Designing a minibinder against a DUF4878 protein

The target is a DUF4878 domain-containing protein from Neisseria, possibly just one domain of it. The modelled site lies mostly on helices and neighbouring loops, where hydrophobic and charged residues mix.

Target sequence: MRILSKSLSTLAVMMLVACSGHSPEDTAKDFTQKSYEGDAEAVIAMIHFPDQEKNKPGVEDMLNGKVKAAVSQQKAYADEYGGIDEISADPAVISGENNDAAQVEVHIRFKQGETKDDNVRLIKTDDGWKVRL

Starting binder, 80 residues: DEEEYKEMKEKLDKYIEIAKNNEDDEEKIKEFFKNISDLLVEYAKKGGKEIVAAIWRILGQALPKGFEPFLLSDFFFFNQ

The predicted pose of the binder on its target:
């Protein structure tokens, strides 16, 4: 019976992922990369969606449409220049009474040489840093 | 272009009017946000950055102050 050893390996991998901590800089870079890749589902998962907004009719659908529209245009832009070559981030500017707000400047180089700077706003939640729209 | 803006605005104004006339109808309000979502996606796929930005501007002007500041926040990725 070799099923138990495979189950233990799967559990260890999930525990490693659960223990990963992301700085606001890492979150901003991940958000930017997924946005220019057009990965709307990944981007939506990184956005802070307050519980009181989730209960309002149609708000989730609107957020989905907002993100899908944005990443579609960002992917088209990146594809025009051959895709992302490199992403870097400046140190976060931390603010708020509880040091729970951040702004991160992200610098993107595309493979054809075009560059772009984006500013990402974040808020620290119980689940880590999330993008604040 | 001006013709696409006019077509967008006619649809958007109709959606807003229906929502304002049905403020207490959760199904109509849910349909309103779905229609706005579909409109945003349609014009974003056409490369209409200015038209997408105009949709948000019109919504911010037409909806009550304090209505969903989460949804009406700055679309940094649309307006760069």
């Amino acid at each position: 019976m070799r099923i138990l050893s495979k189950s233990l390996s799967t559990l260890a991998v999930m525990m490693l992922v659960a223990c990963s901590g992301h700085s606001p800089e890492d979150t901003a870079k991940d958000f930017t990369q997924k946005s220019y890749e057009g990965d709307a589902e990944a981007v939506i998962a990184m956005i802070h969606f307050p519980d009181q907004e989730k209960n309002k009719p149609g708000v989730e659908d609107m957020l989905n449409g907002k993100v899908k529209a944005a990443v579609s245009q960002q992917k088209a832009y990146a594809d025009e220049y051959g895709g992302i070559d490199e992403i870097s981030a400046d140190p976060a500017v931390i603010s708020g009474e509880n040091n729970d707000a951040a702004q991160v400047e992200v610098h993107i180089r595309f493979k054809q040489g075009e560059t772009k700077d984006d500013n990402v706003r974040l808020i620290k939640t119980d689940d880590g840093w999330k993008v604040r729209l | 272009d001006e013709e696409e803006y006019k077509e967008m605005k006619e649809k958007l104004d109709k959606y807003i009017e229906i929502a304002k006339n049905n403020e207490d109808d959760e199904e109509k309000i849910k349909e309103f946000f779905k229609n706005i979502s579909d409109l945003l996606v349609e014009y974003a796929k056409k490369g209409g950055k200015e038209i997408v930005a105009a949709i948000w501007r019109i919504l911010g002007q037409a909806l009550p102050k304090g209505f969903e500041p989460f949804l009406l926040s700055d679309f940094f990725f649309f307006n760069q």

All structures and outcomes here are predictions, with no binding experiments behind them. Each trial mutates the reference, meaning the best design so far. The first reference is the starting binder, which cannot be placed reliably on the target.

Trial 1. Does changing K to F at position 30, F to L at 33, L to R at 59 and Q to H at 80 make the binder outperform the reference?

Prediction: No, it underperforms. Neither design docks reliably, so contacts cannot say why.

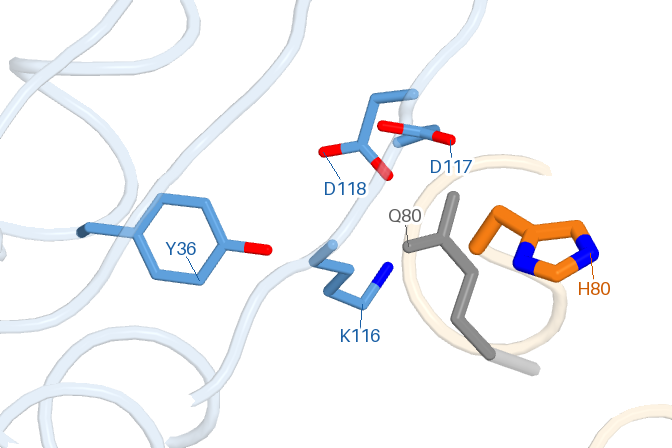
Q to H at position 80 near target Y36, K116, D117 and D118, with the old side chain gray, the new orange and target residues blue. Only one of the repeated predictions is pictured each time, with dashes for its possible hydrogen bonds; the text follows the consensus of the predictions, so the two can differ.

Trial 2. Does E to P at position 68 give a tighter or a looser binder?

Prediction: Looser. Proline removes a charge and restricts this binder loop, but there is still no dependable interface to interpret.

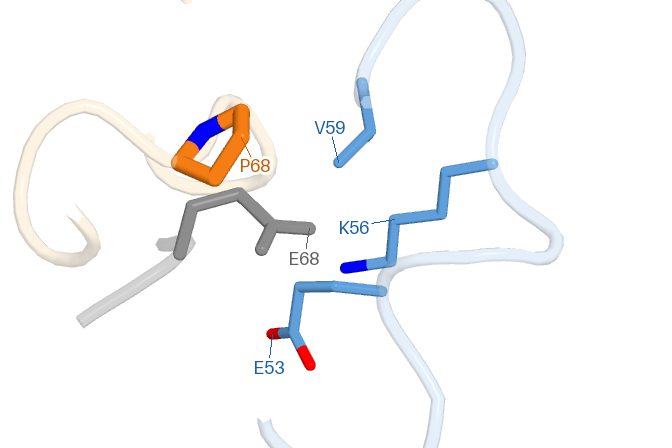
E to P at position 68, with target E53, K56 and V59.

Trial 3. Would a variant with F to Y at position 33, S to R at 37, F to D at 75 and F to E at 77 outcompete the reference?

Prediction: No, plausibly it would lose. Two aromatic loop residues become acidic and helix 2 gains a charge, but the placement stays uncertain and no single mutation can be blamed.

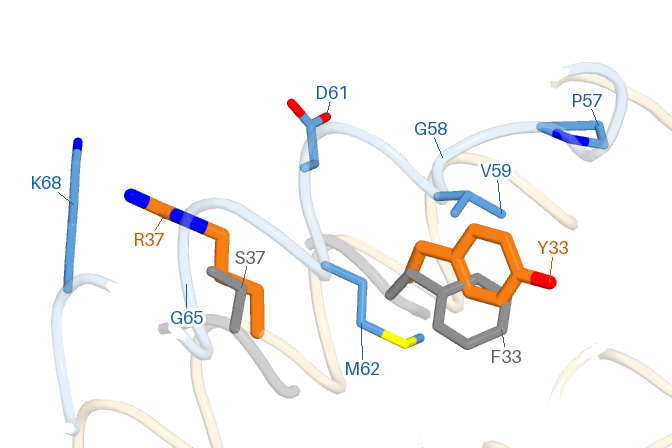
F to Y at position 33 and S to R at 37, with target G58, V59, M62 and G65.

Trial 4. Will S to R at position 37 alone let the binder engage the target more strongly?

Prediction: No, less strongly. A long, charged side chain may suit this spot on helix 2 poorly, though no trustworthy contacts confirm that.

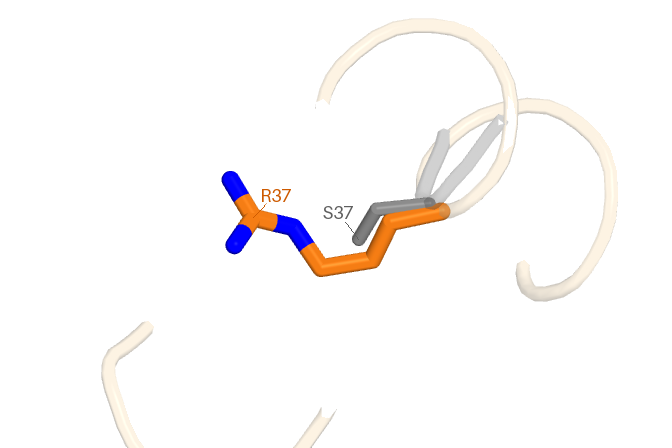
S to R at position 37, with the old binder laid onto the new pose.

Trial 5. How do K to M at position 30, E to L at 68 and D to N at 74 affect recognition of the target?

Prediction: Recognition suffers. Removing these charges from helix 2 and the loop leaves the docking unresolved. The starting binder remains the reference.

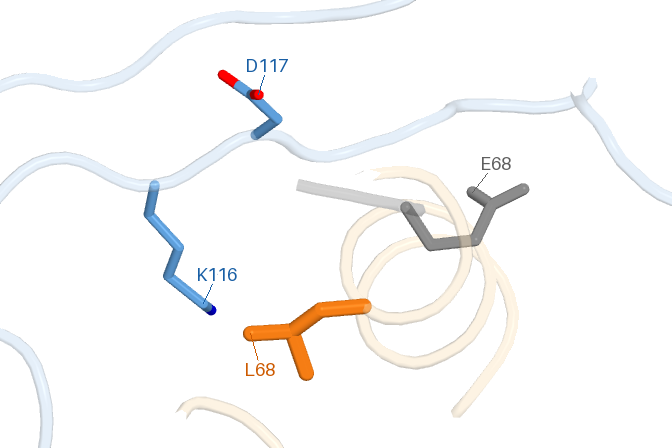
E to L at position 68 near target K116 and D117, with the old binder laid onto the new pose.

Trial 6. Would F to Y at position 33, S to G at 37 and L to N at 63 make binding weaker or stronger?

Prediction: Stronger, most likely. A credible interface appears, with binder Y33 on helix 2 resting against target G58, V59 and M62. Binder G37 grazes target D61, M62 and G65, so lacking a side chain may let the helices approach, which would also fit arginine's poor showing. Binder loop residue N63 makes no lasting contact. All three mutations carry forward, their separate contributions unknown.

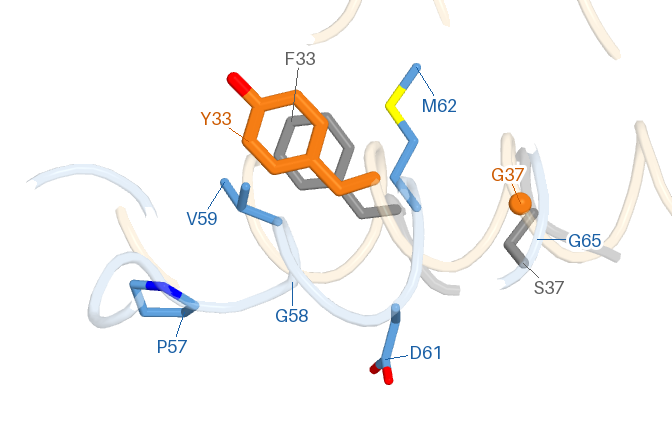
F to Y at position 33 and S to G at 37, with target G58, V59, D61, M62 and G65.

Trial 7. Does a variant with V to G at position 41, K to L at 49, L to N at 59 and L to E at 72 outperform the reference?

Prediction: No, it underperforms badly. In the reference, binder V41 sits against target G65 and K68, while the other three only brush the target. The variant has no reliable placement. Lost packing or a destabilised binder fold could be responsible.

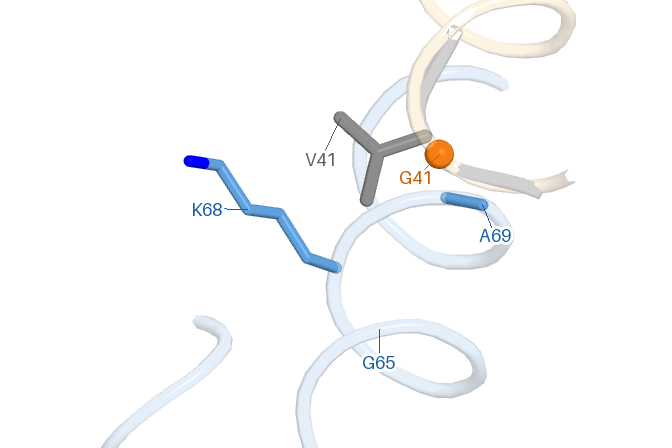
V to G at position 41, laid onto the earlier pose, with target G65, K68 and A69.

Trial 8. Is the binder tighter or looser with A to L at position 44, F to A at 70 and Q to R at 80?

Prediction: Much looser. Binder A44 lies against target A69 and Q73, binder F70 against target F49, P50 and L63, and binder Q80 skims target K116. After mutation the docking becomes uncertain. Leucine may crowd the helix contact, while alanine may leave a hydrophobic patch uncovered.

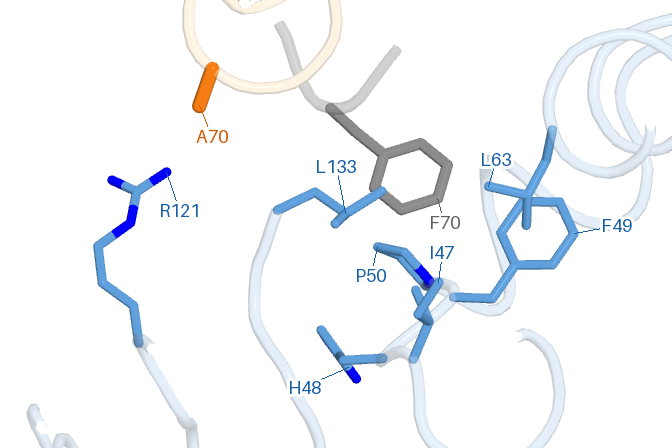
F to A at position 70, laid onto the earlier pose, with target F49, P50 and L63.

Trial 9. Would Q to N at position 80 let the binder outcompete the reference?

Prediction: Plausibly not; they look evenly matched. The shorter terminal residue loses its faint contact with target K116, and binder V41 parts from target K68. Neither contact seems essential, and the reference stays.

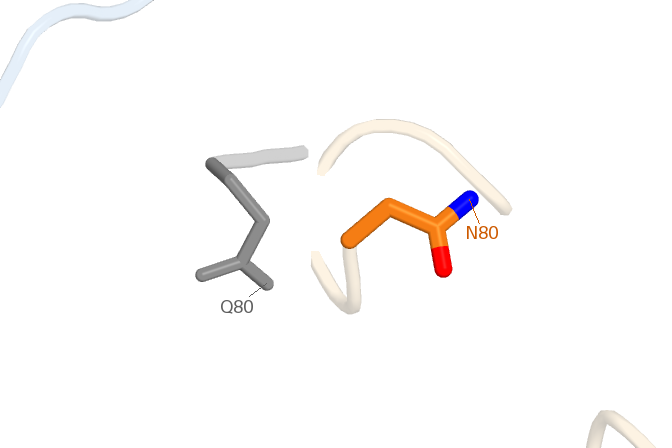
Q to N at position 80, with the old binder laid onto the new pose.

Trial 10. Will E to P at position 68 let the current reference engage the target more strongly?

Prediction: Yes, more strongly. Binder E68 forms a salt bridge with target K56 but also presses against the like-charged target E53. Proline nestles against target E53, V59 and M62, and binder G66 gains a backbone hydrogen bond with target K56, though some packing elsewhere is lost. Reduced repulsion and added hydrophobic contact plausibly outweigh the salt bridge. The same mutation loses in trial 2, so its benefit seems to depend on an established interface. It carries forward.

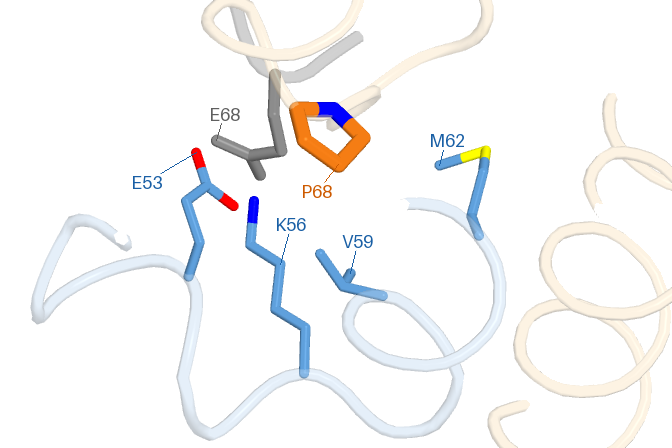
E to P at position 68, with target E53, K56, V59 and M62.

Trial 11. What does F to D at position 75 do to recognition?

Prediction: Recognition suffers. Binder loop residue F75 contacts target F31 and V120, whereas aspartate only just reaches target R121. Binder F76 shifts from target A70 toward T32, D118 and V120, apparently without making up for the missing ring.

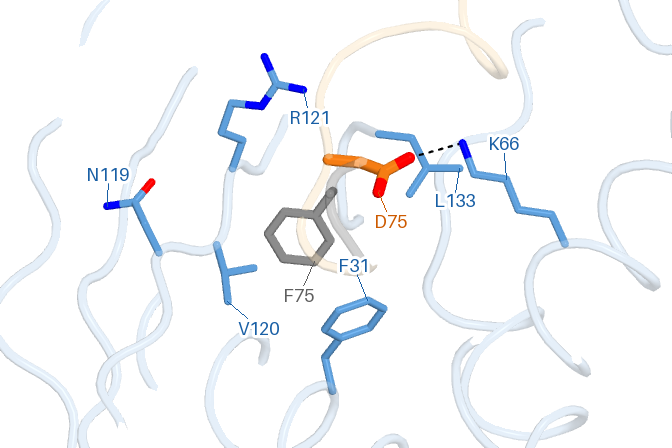
F to D at position 75, with target F31, V120 and R121.

Trial 12. Would E to L at position 4, G to S at 66, P to G at 69 and L to K at 72 make binding weaker or stronger?

Prediction: Much stronger, most likely. The mutated residues' own contacts do not explain this. Binder position 4, in helix 1, has no steady contact either way, and 69 still skims target E53. Position 66 loses its hydrogen bond with target K56, and 72 its light touch on target K66.

Elsewhere, binder V41 regains target K68, and binder K49 gains packing and a backbone hydrogen bond with target Q73. The altered loop may let the binder seat differently. All four mutations carry forward.

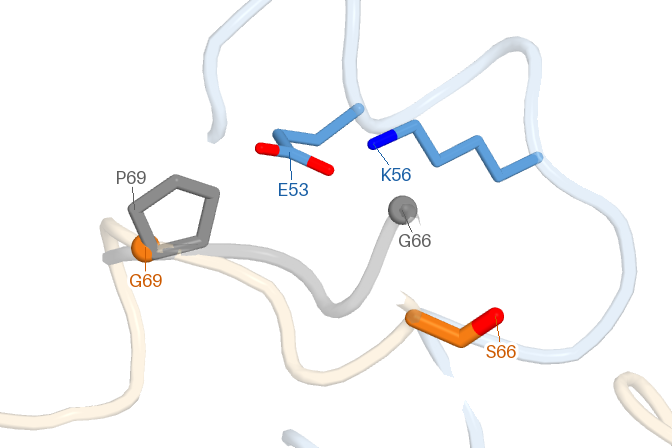
G to S at position 66 and P to G at 69, with target E53 and K56.

Trial 13. Does a variant with Y to F at position 33, K to D at 49, P to Y at 68 and L to G at 71 outperform the reference?

Prediction: No, it falls far short. Binder Y33 and P68 both cover target V59 and M62, and binder K49 meets target Q73. Binder L71 contacts target M62 and L63 and shares a backbone hydrogen bond with target K66. The variant no longer docks convincingly, perhaps because several anchors change at once.

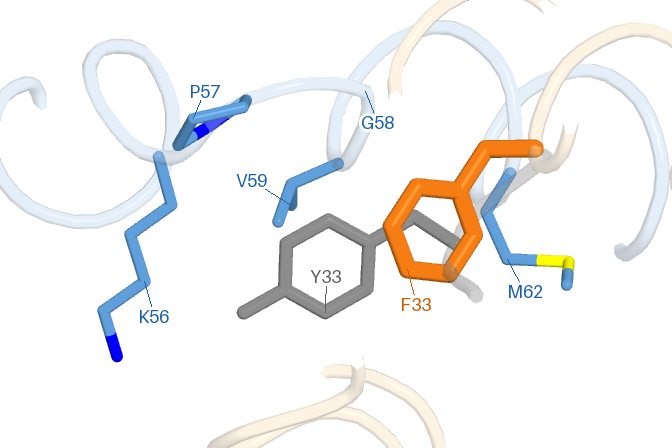
Y to F at position 33, with target G58, V59 and M62.

Trial 14. Does G to N at position 48 give a tighter or a looser binder?

Prediction: Neither; expected affinity roughly matches the reference. Both loop residues graze target Q73. Binder A44 and K49 lose their backbone hydrogen bonds with that glutamine and binder L40 leaves target G65, while binder V52 gains possibly compensating contact with target Q73. The reference stays.

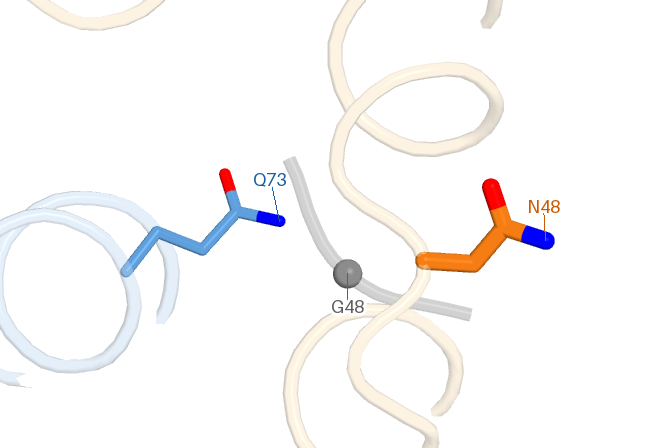
G to N at position 48, with target Q73.

Trial 15. Would F to M at position 76 let the binder outcompete the reference?

Prediction: Plausibly not; the two look level. Methionine preserves the loop's contacts with target F31 and L133 and adds target A70, suggesting that a flexible hydrophobic chain can replace the ring. The reference keeps F76.

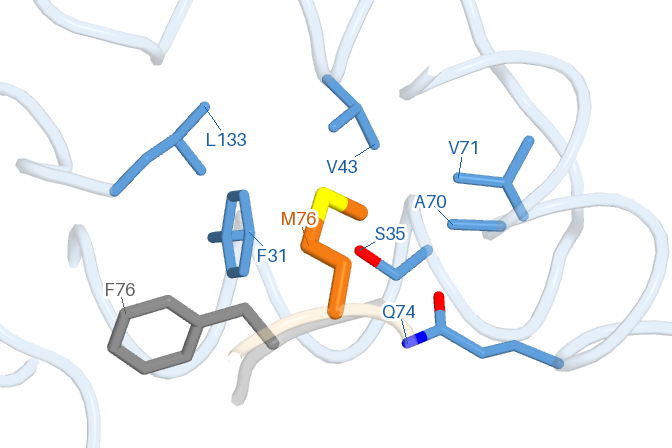
F to M at position 76, with target F31, A70 and L133.

Trial 16. Will K to R at position 34, V to Y at 41 and F to D at 77 let the binder engage more strongly?

Prediction: No, less strongly. Binder position 34 still brushes target D61, and Y41 keeps target K68 but loses G65. Binder D77 gives up phenylalanine's contacts with target K66 and A70, while binder F75 replaces F76 against target L133. Lost nonpolar packing is a likely cause, though no mutation is tested alone.

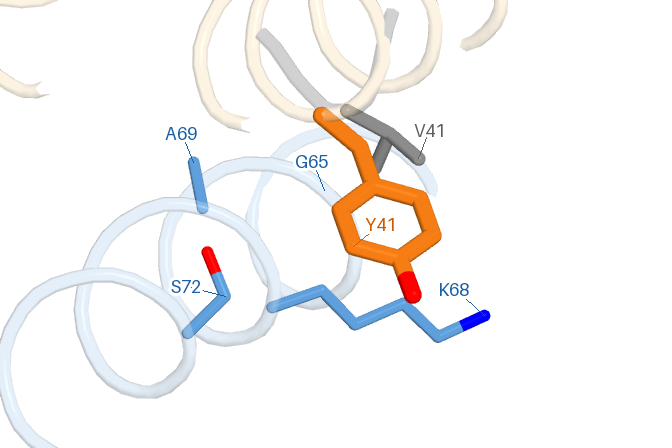
V to Y at position 41, with target G65, K68, A69 and S72.

The best design comes from trial 12 and is predicted to bind far better than the start, with a confidently modelled interface. It carries L4, Y33, G37, N63, S66, P68, G69 and K72.

Final sequence: DEELYKEMKEKLDKYIEIAKNNEDDEEKIKEFYKNIGDLLVEYAKKGGKEIVAAIWRILGQANPKSFPGFLKSDFFFFNQ

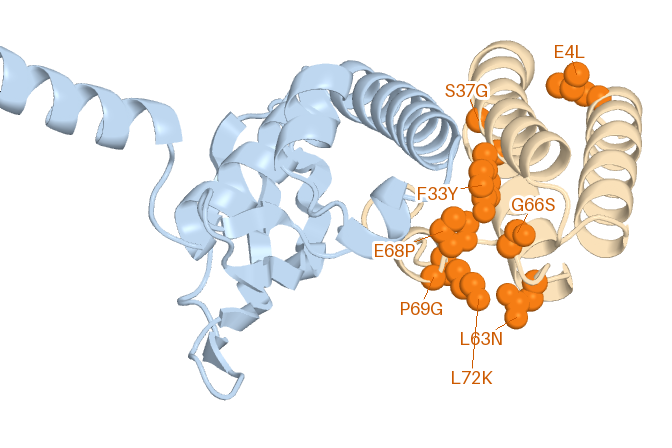
The final complex, with the target pale blue, the binder pale orange and side chains that differ from the start as orange spheres.

The predictions favor a binder that covers the target helix from V59 to Q73 with largely nonpolar contacts. Binder Y33, I36, W56, F67, P68 and L71 surround target M62, and binder L40, V41, A44 and K49 continue along the helix. Binder F70 covers target F49 and P50, while binder F76 reaches target F31 and L133.

They favor proline at binder position 68 once this interface exists, phenylalanine over aspartate at 75, and either phenylalanine or methionine at 76. Grouped mutations suggest, less firmly, tyrosine at 33, small residues at 37 and 44, valine at 41, and large hydrophobic residues at 70, 71 and 77. They argue against arginine at 37, and against replacing the loop's hydrophobic anchors with acidic or very small side chains.